Designing a minibinder against a DNA repair methyltransferase

The target is methylated-DNA--protein-cysteine methyltransferase from Bacillaceae, a repair protein that transfers alkyl groups from damaged DNA to one of its own cysteines.

Target sequence: MKGYYQSPIGWIEVIGSEKGISGVSFTDAAEKESDCHPYIERCIQELDDYFKGEKPFFTVPIDGNGTVFQQKVWSEVNCIPFGQTASYSKIADKIGSPQASRAVGMANGKNKLGILIPCHRVIGKNSSLTGYAWETWRKQWLLNHEKKMLGERNHLNIAKRNSELKS

The starting design is a helical minibinder of 86 residues: SSFMEIENAVEEFKVIVEEFANKLEKAGKYKAALSLLKGGKSALRSFAKKNLANHSKKQQKKIFDEIDEFFDDYINDVREELRENQ

Modelled complex:
């Protein structure tokens, strides 16, 4: 099952299985014929909500296959909160392999579920990005986007509070 | 052995070798780290060649490319560390 979403940073192909979303990747394909499936439609809606700054999390089921080590890495990457980052060495420490940050970087670069598993939130100490699945400018854009969304939410909450105080 | 089982074994071996190489690097033993990495690459390629003989060429290429990418990048980094500390 396949679906396509036009994002501010390129076309996104969504691949689904009977268990959930198994692929989210940037593609050069411009044509958009999406299959009708609840998981595909839900994933595309949640991507749209994310890029529009309306929802900072995903709820669509995922079906990511990988080695035991990859699954450990992706599970910890998925715990990095929206608008935050973690180093490769921090992830390595959390999965019980504190000396294996290079292997963590490679596993992060094998992520098949861009954005849904937030591999863009993992950064290198020296800005080495060999572990990123997509181009570095997209990684930077996503990080900036998340910071902007947090700033806009804080500004909106302050405006609402000020309006209530004046009334 | 299934392809996934071979992939898991390759990944586990890479992690173990990195852990030992990193400890040697932190101790300033760069020549020992290089020897370990080169030996680890050779051993892992031999394991993959033996265990993937009955698997598709695409699957074989995937694993050999992953081994080479990981070890060659690491070896190059340690060679530079050795040069900088001589």
């Amino acid at each position: 099952m396949k679906g396509y979403y036009q994002s501010p940073i390129g076309w996104i192909e969504v691949i689904g299985s009977e268990k959930g979303i198994s692929g989210v990747s940037f593609t050069d394909a411009a044509e958009k014929e999406s299959d009708c499936h609840p998981y595909i439609e839900r994933c595309i809606q949640e991507l749209d909500d994310y890029f529009k700054g309306e929802k900072p999390f995903f709820t669509v089921p995922i079906d990511g296959n990988g080695t035991v080590f990859q699954q450990k890495v992706w599970s910890e990457v998925n715990c990095i909160p929206f608008g935050q980052t973690a180093s490769y060495s921090k992830i390595a420490d959390k999965i019980g392999s504190p000396q294996a940050s290079r292997a963590v970087g490679m596993a992060n670069g094998k992520n098949k579920l861009g954005i849904l598993i937030p591999c863009h939130r993992v950064i290198g100490k020296n800005s080495s990005l060999t572990g990123y699945a997509w181009e570095t400018w997209r990684k930077q854009w996503l990080l900036n986007h998340e910071k902007k969304m947090l700033g806009e939410r804080n500004h909106l909450n302050i405006a609402k509070r000020n309006s209530e105080l004046k009334s | 052995s299934s392809f996934m089982e071979i992939e898991n074994a390759v990944e586990e071996f890479k992690v173990i070798v990195e852990e030992f190489a990193n400890k040697l690097e932190k101790a300033g033993k760069y020549k020992a780290a290089l020897s370990l990495l080169k030996g680890g690459k050779s051993a892992l390629r031999s394991f993959a060649k033996k265990n993937l003989a009955n698997h598709s060429k695409k699957q074989q290429k995937k694993i050999f490319d992953e081994i080479d990418e990981f070890f060659d990048d690491y070896i190059n980094d340690v060679r530079e560390e050795l040069r900088e500390n001589q």

The site on the target has two parts, each combining loop and helix. One runs from G66 to Q70, and the other covers S97 to A103 together with M106 and K110.

All structures and outcomes below come from computation, not experiment. Each design is made from, and compared with, the best one so far, called the template. Mutations are always in the binder.

Design 1. The variant with M to Q at position 4, in helix 1, and F to I at position 70, in helix 3, is predicted to engage the target less strongly. One mutation makes a nonpolar side chain polar and the other removes an aromatic ring. Neither this design nor the starting one can be placed reliably on the target, so contacts cannot explain the loss.

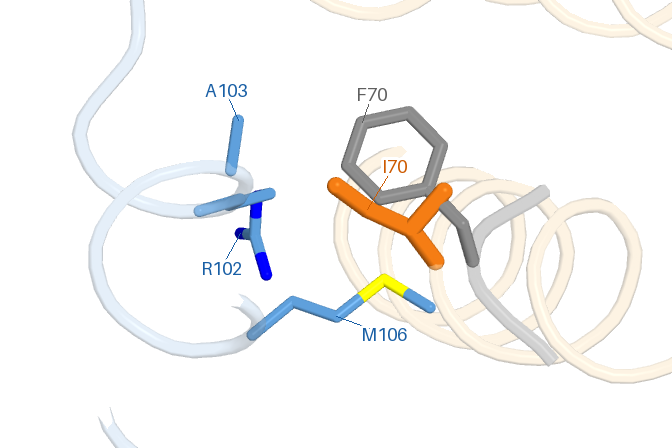
F to I at position 70 is shown with target R102, A103 and M106, with the old side chain gray, the new one orange and target residues blue. Throughout, dashed lines are the polar contacts of just the one model drawn; some don't hold up in repeat predictions, and the text doesn't count them.

Design 2. Here N to D at position 8, in helix 1, and Y to D at position 74, in helix 3, are examined. Predicted binding is diminished. The pair adds negative charge and removes a large ring, but the binding mode remains uncertain, and so does the cause.

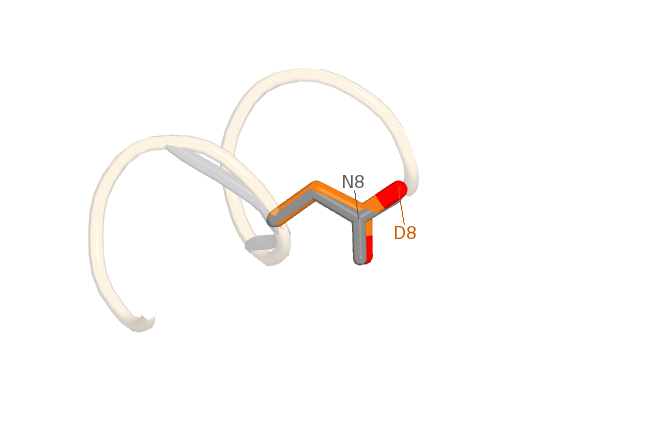
N to D at position 8 is shown with the old binder laid onto the new pose and no target residue near enough to draw.

Design 3. Swapping E to Q at positions 7 and 11, both in helix 1, is expected to leave a weaker binder. Amides keep the size of the acids while removing their charge. Charge may therefore matter here, although there is no dependable model of the complex to check.

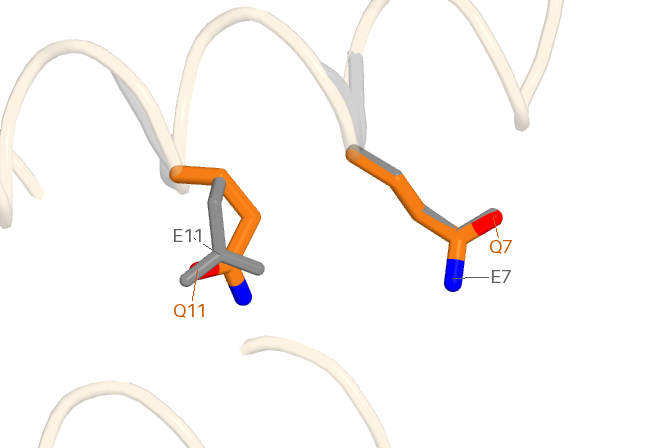
E to Q at positions 7 and 11 is shown with the old binder laid onto the new pose and no target residue within drawing range.

Design 4. With M to I at position 4 and N to S at position 8, computed affinity decreases. Helix 1 receives a branched side chain and a shorter polar one, but their contacts cannot be assigned with confidence.

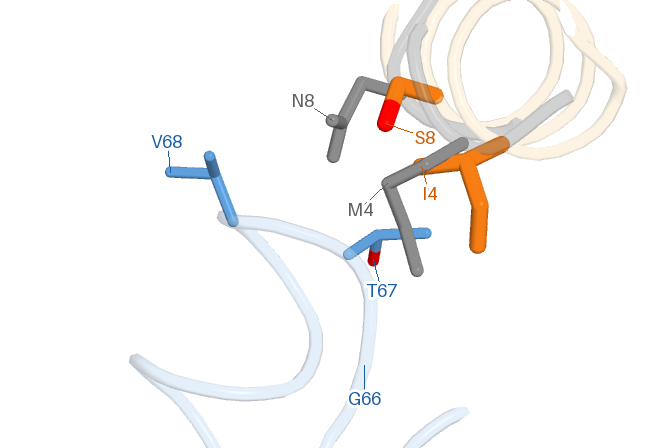
M to I at position 4 and N to S at position 8 are shown with target G66, T67 and V68.

Design 5. Once E to K at position 19, E to Y at position 69 and D to Y at position 77 are made, the modelled interaction is undermined. Helix 1 has a charge reversed, and helix 3 trades two acids for rings. Placement is still too uncertain to explain the result, and the starting design remains the template.

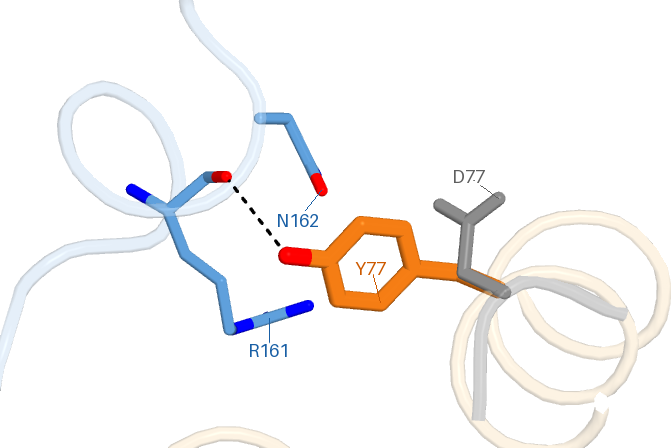
D to Y at position 77 is shown with target R161 and N162, with the old binder laid onto the new pose.

Design 6. The variant with E to D at positions 11 and 66 is predicted to engage the target more strongly. A credible binding mode now emerges. On helix 1, D11 hydrogen bonds to target T67 and lies against T67 and F69. On helix 3, D66 touches target M106 and forms a salt bridge with K110. Aspartate keeps the charge on a shorter, less flexible side chain, which may suit these partners, though the two contributions cannot be separated. This design becomes the template.

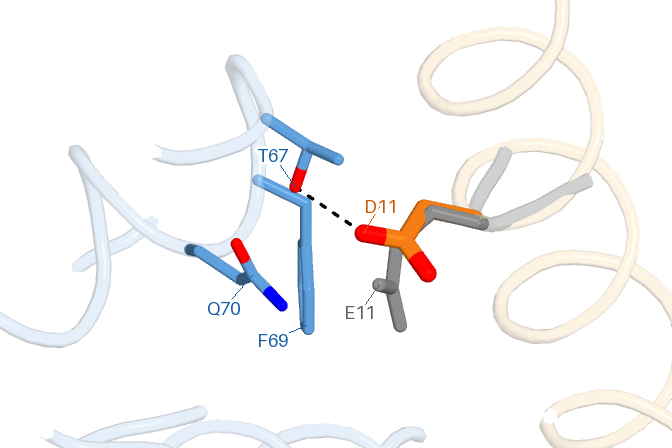
E to D at position 11 is shown with target T67, F69 and Q70.

Design 7. Here E to D at position 7 and E to R at position 18 are examined. Predicted binding is diminished, and the pose becomes uncertain. In the template, E7 only grazes target T67, whereas E18, further along helix 1, rests against target A100 and R102 and hydrogen bonds to the backbone of S101, R102 and A103. Backbone NH groups at the start of a helix welcome a carboxylate. Arginine probably cannot fill that role and may be repelled by target R102.

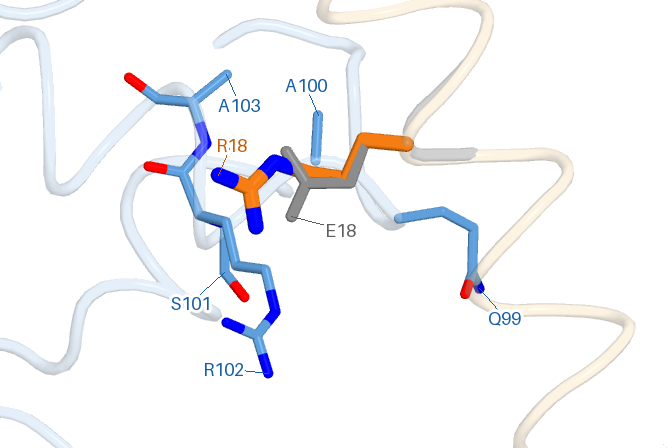
E to R at position 18 is shown with target Q99 to A103, with the variant laid onto the template's pose.

Design 8. Swapping E to L at position 19 and F to W at position 70 is expected to leave a far weaker binder. In the template, E19 contacts target Q99, while F70 sits against target R102, A103 and M106. The variant has no reliable placement. Tryptophan may be too large for that patch, though the leucine could also contribute.

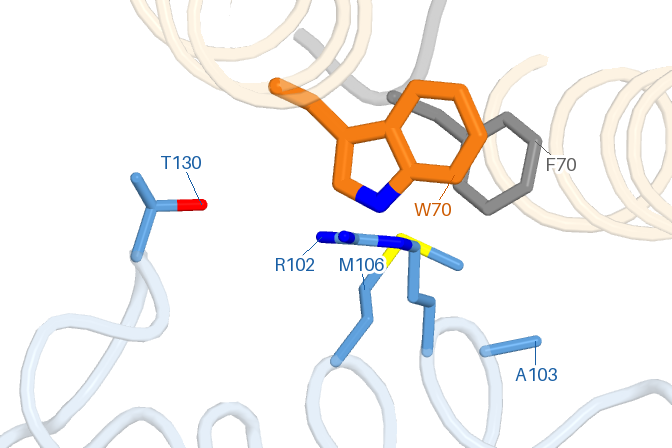
F to W at position 70 is shown with target R102, A103, M106 and T130.

Design 9. With D to E at position 11 and E to D at position 19, computed affinity decreases. The contacts of D11 with target T67 and F69, and of E19 with target Q99, give way to an uncertain pose. D66 is still present, so it does not guarantee a defined interface. The shorter acid at position 11 may matter, but the second mutation clouds that inference.

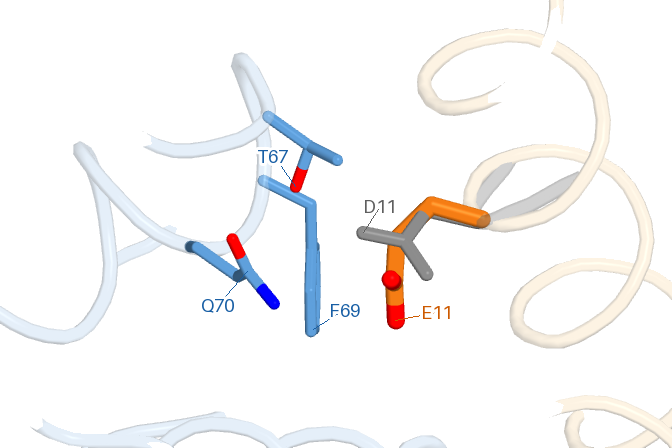
D to E at position 11 is shown with target T67, F69 and Q70.

Design 10. Once E to D at position 18, K to D at position 26 and Y to F at position 74 are made, the modelled interaction is greatly strengthened. D18 stays against target A100 and R102 and keeps the backbone hydrogen bonds to R102 and A103, though not to S101. Later in helix 1, D26 only brushes target Q99, to which K26 donates a hydrogen bond in the template. F74 lies against target R102, as the tyrosine does. Elsewhere, binder E19 gains contact with target A100, and binder N22 shifts its hydrogen bond to the backbone of target Q99. A shorter acid may seat helix 1 better, but these contacts do not fully explain so large a gain. All three mutations are carried forward.

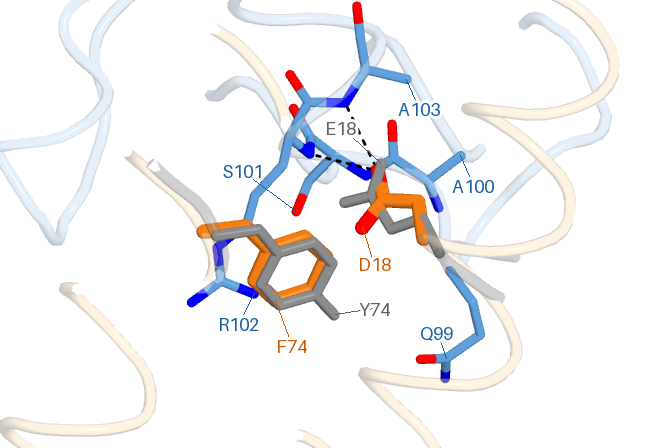
E to D at position 18 and Y to F at position 74 are shown with target Q99 to A103.

Design 11. With D to G at position 11, V to I at position 15 and E to T at position 69, engagement with the target is predicted to fade sharply. No trustworthy pose remains. Glycine removes the side chain that meets target T67 and F69 and may loosen helix 1. Isoleucine adds bulk where V15 touches target F69. E69 lies against target M106 and pairs with K110 in a salt bridge that threonine cannot make. Any of these could contribute.

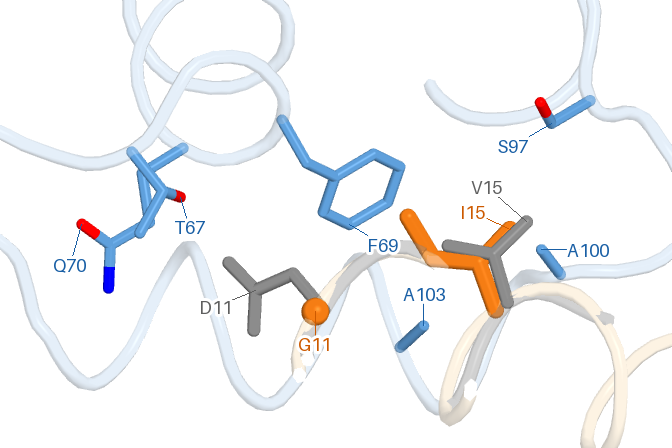
D to G at position 11 and V to I at position 15 are shown with target residues including T67, F69 and Q70, with the variant laid onto the template's pose.

Design 12. Here E to V at position 19 and F to Y at position 70 are examined. Predicted binding is greatly diminished, and the binder's placement becomes doubtful. Valine, a poor helix former, replaces a residue touching target Q99 and A100. Tyrosine adds a hydroxyl to the ring that meets target R102, A103 and M106, where it may lack room or a hydrogen bonding partner.

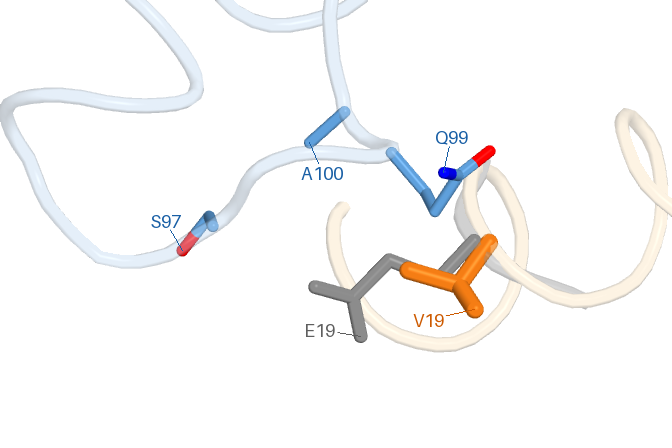
E to V at position 19 is shown with target S97, Q99 and A100.

Design 13. Swapping V to A at position 10 and E to Q at position 19 is expected to give a stronger binder. Position 10 has no consistent target contact before or after, though alanine may stabilize helix 1. Q19 keeps the contact with target A100 and trades packing against Q99 for a hydrogen bond to the P98 backbone. An amide can donate to a backbone carbonyl as a carboxylate cannot, which plausibly helps. Binder D26 also gains a hydrogen bond to target Q99. Both mutations enter the template.

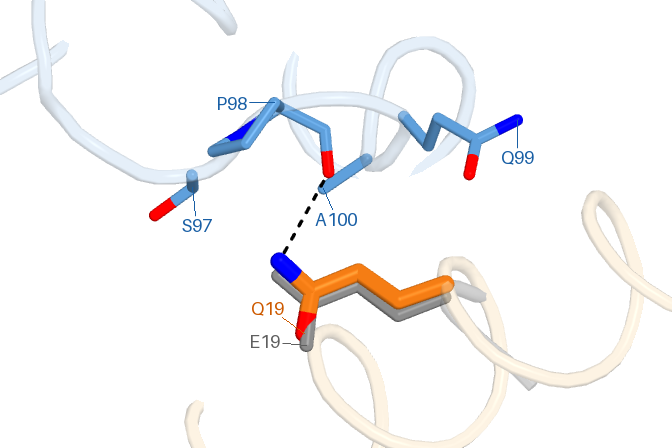
E to Q at position 19 is shown with target S97, P98, Q99 and A100.

Design 14. With E to D at position 7 and E to A at position 69, computed affinity falls steeply. D7 still touches target T67, but A69 loses the salt bridge to target K110 and scarcely reaches M106. Binder D66 also loses contact with M106, and binder D26 loses its hydrogen bond to target Q99, although Q19 now touches that residue. The contacts point to position 69 as the likelier cause.

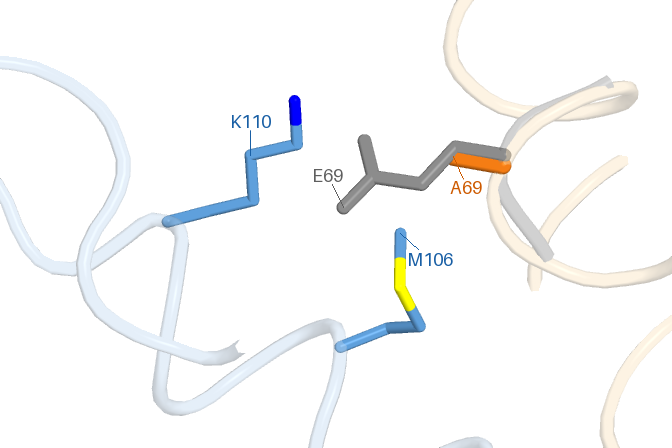
E to A at position 69 is shown with target M106 and K110.

Design 15. Once N to L at position 22 and E to R at position 69 are made, the modelled interaction is severely undermined. L22 still lies against target Q99 but cannot hydrogen bond to its backbone. R69 keeps contact with target M106, yet puts a positive charge beside K110 in place of a salt bridge. Both changes probably cost binding, and a new contact between binder K23 and target Q99 does not compensate.

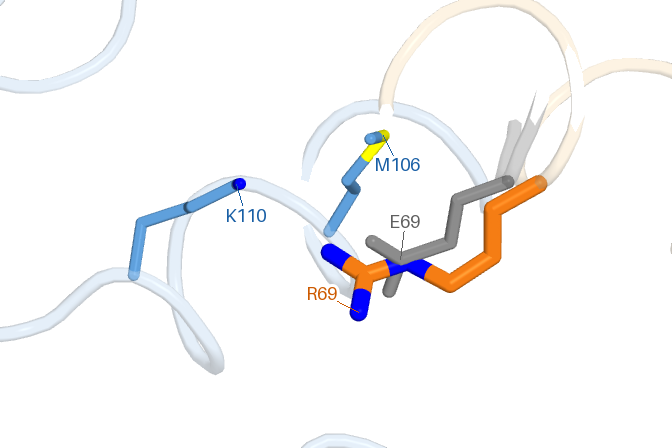
E to R at position 69 is shown with target M106 and K110.

The best overall is design 13, which has a confidently modelled interface and is predicted to bind far better than the starting design. It carries A10, D11, D18, Q19, D26, D66 and F74.

Final sequence: SSFMEIENAADEFKVIVDQFANKLEDAGKYKAALSLLKGGKSALRSFAKKNLANHSKKQQKKIFDDIDEFFDDFINDVREELRENQ

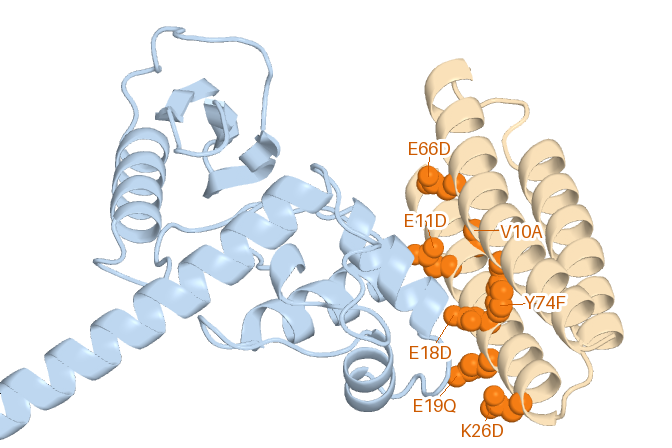
The final complex is shown with the target pale blue, the binder pale orange and side chains that differ from the start as orange spheres.

The predictions favor a binder that meets this target with two helices, though every design combines mutations and preferences at single positions are therefore inferred. On helix 1, M4, E7, N8, D11 and V15 cover target G66 to F69, with a short acid favored at position 11. Another short acid at position 18 meets the target backbone from S101 to A103. Amides at positions 19 and 22 hydrogen bond to the backbone of target P98 and Q99, and binder D26 also bonds to Q99.

On helix 3, the predictions favor aspartate at position 66 and glutamate at position 69, beside target M106 and K110. They favor phenylalanine at position 70, against target R102, A103 and M106, and at position 74, against R102, which also forms a salt bridge with binder D77. The changes to avoid, each seen only in designs predicted to bind less well, are a positive charge at position 18 or 69, loss of the acid at position 11 or 69, a purely nonpolar side chain at position 19 or 22, and a smaller, larger or more polar replacement for F70.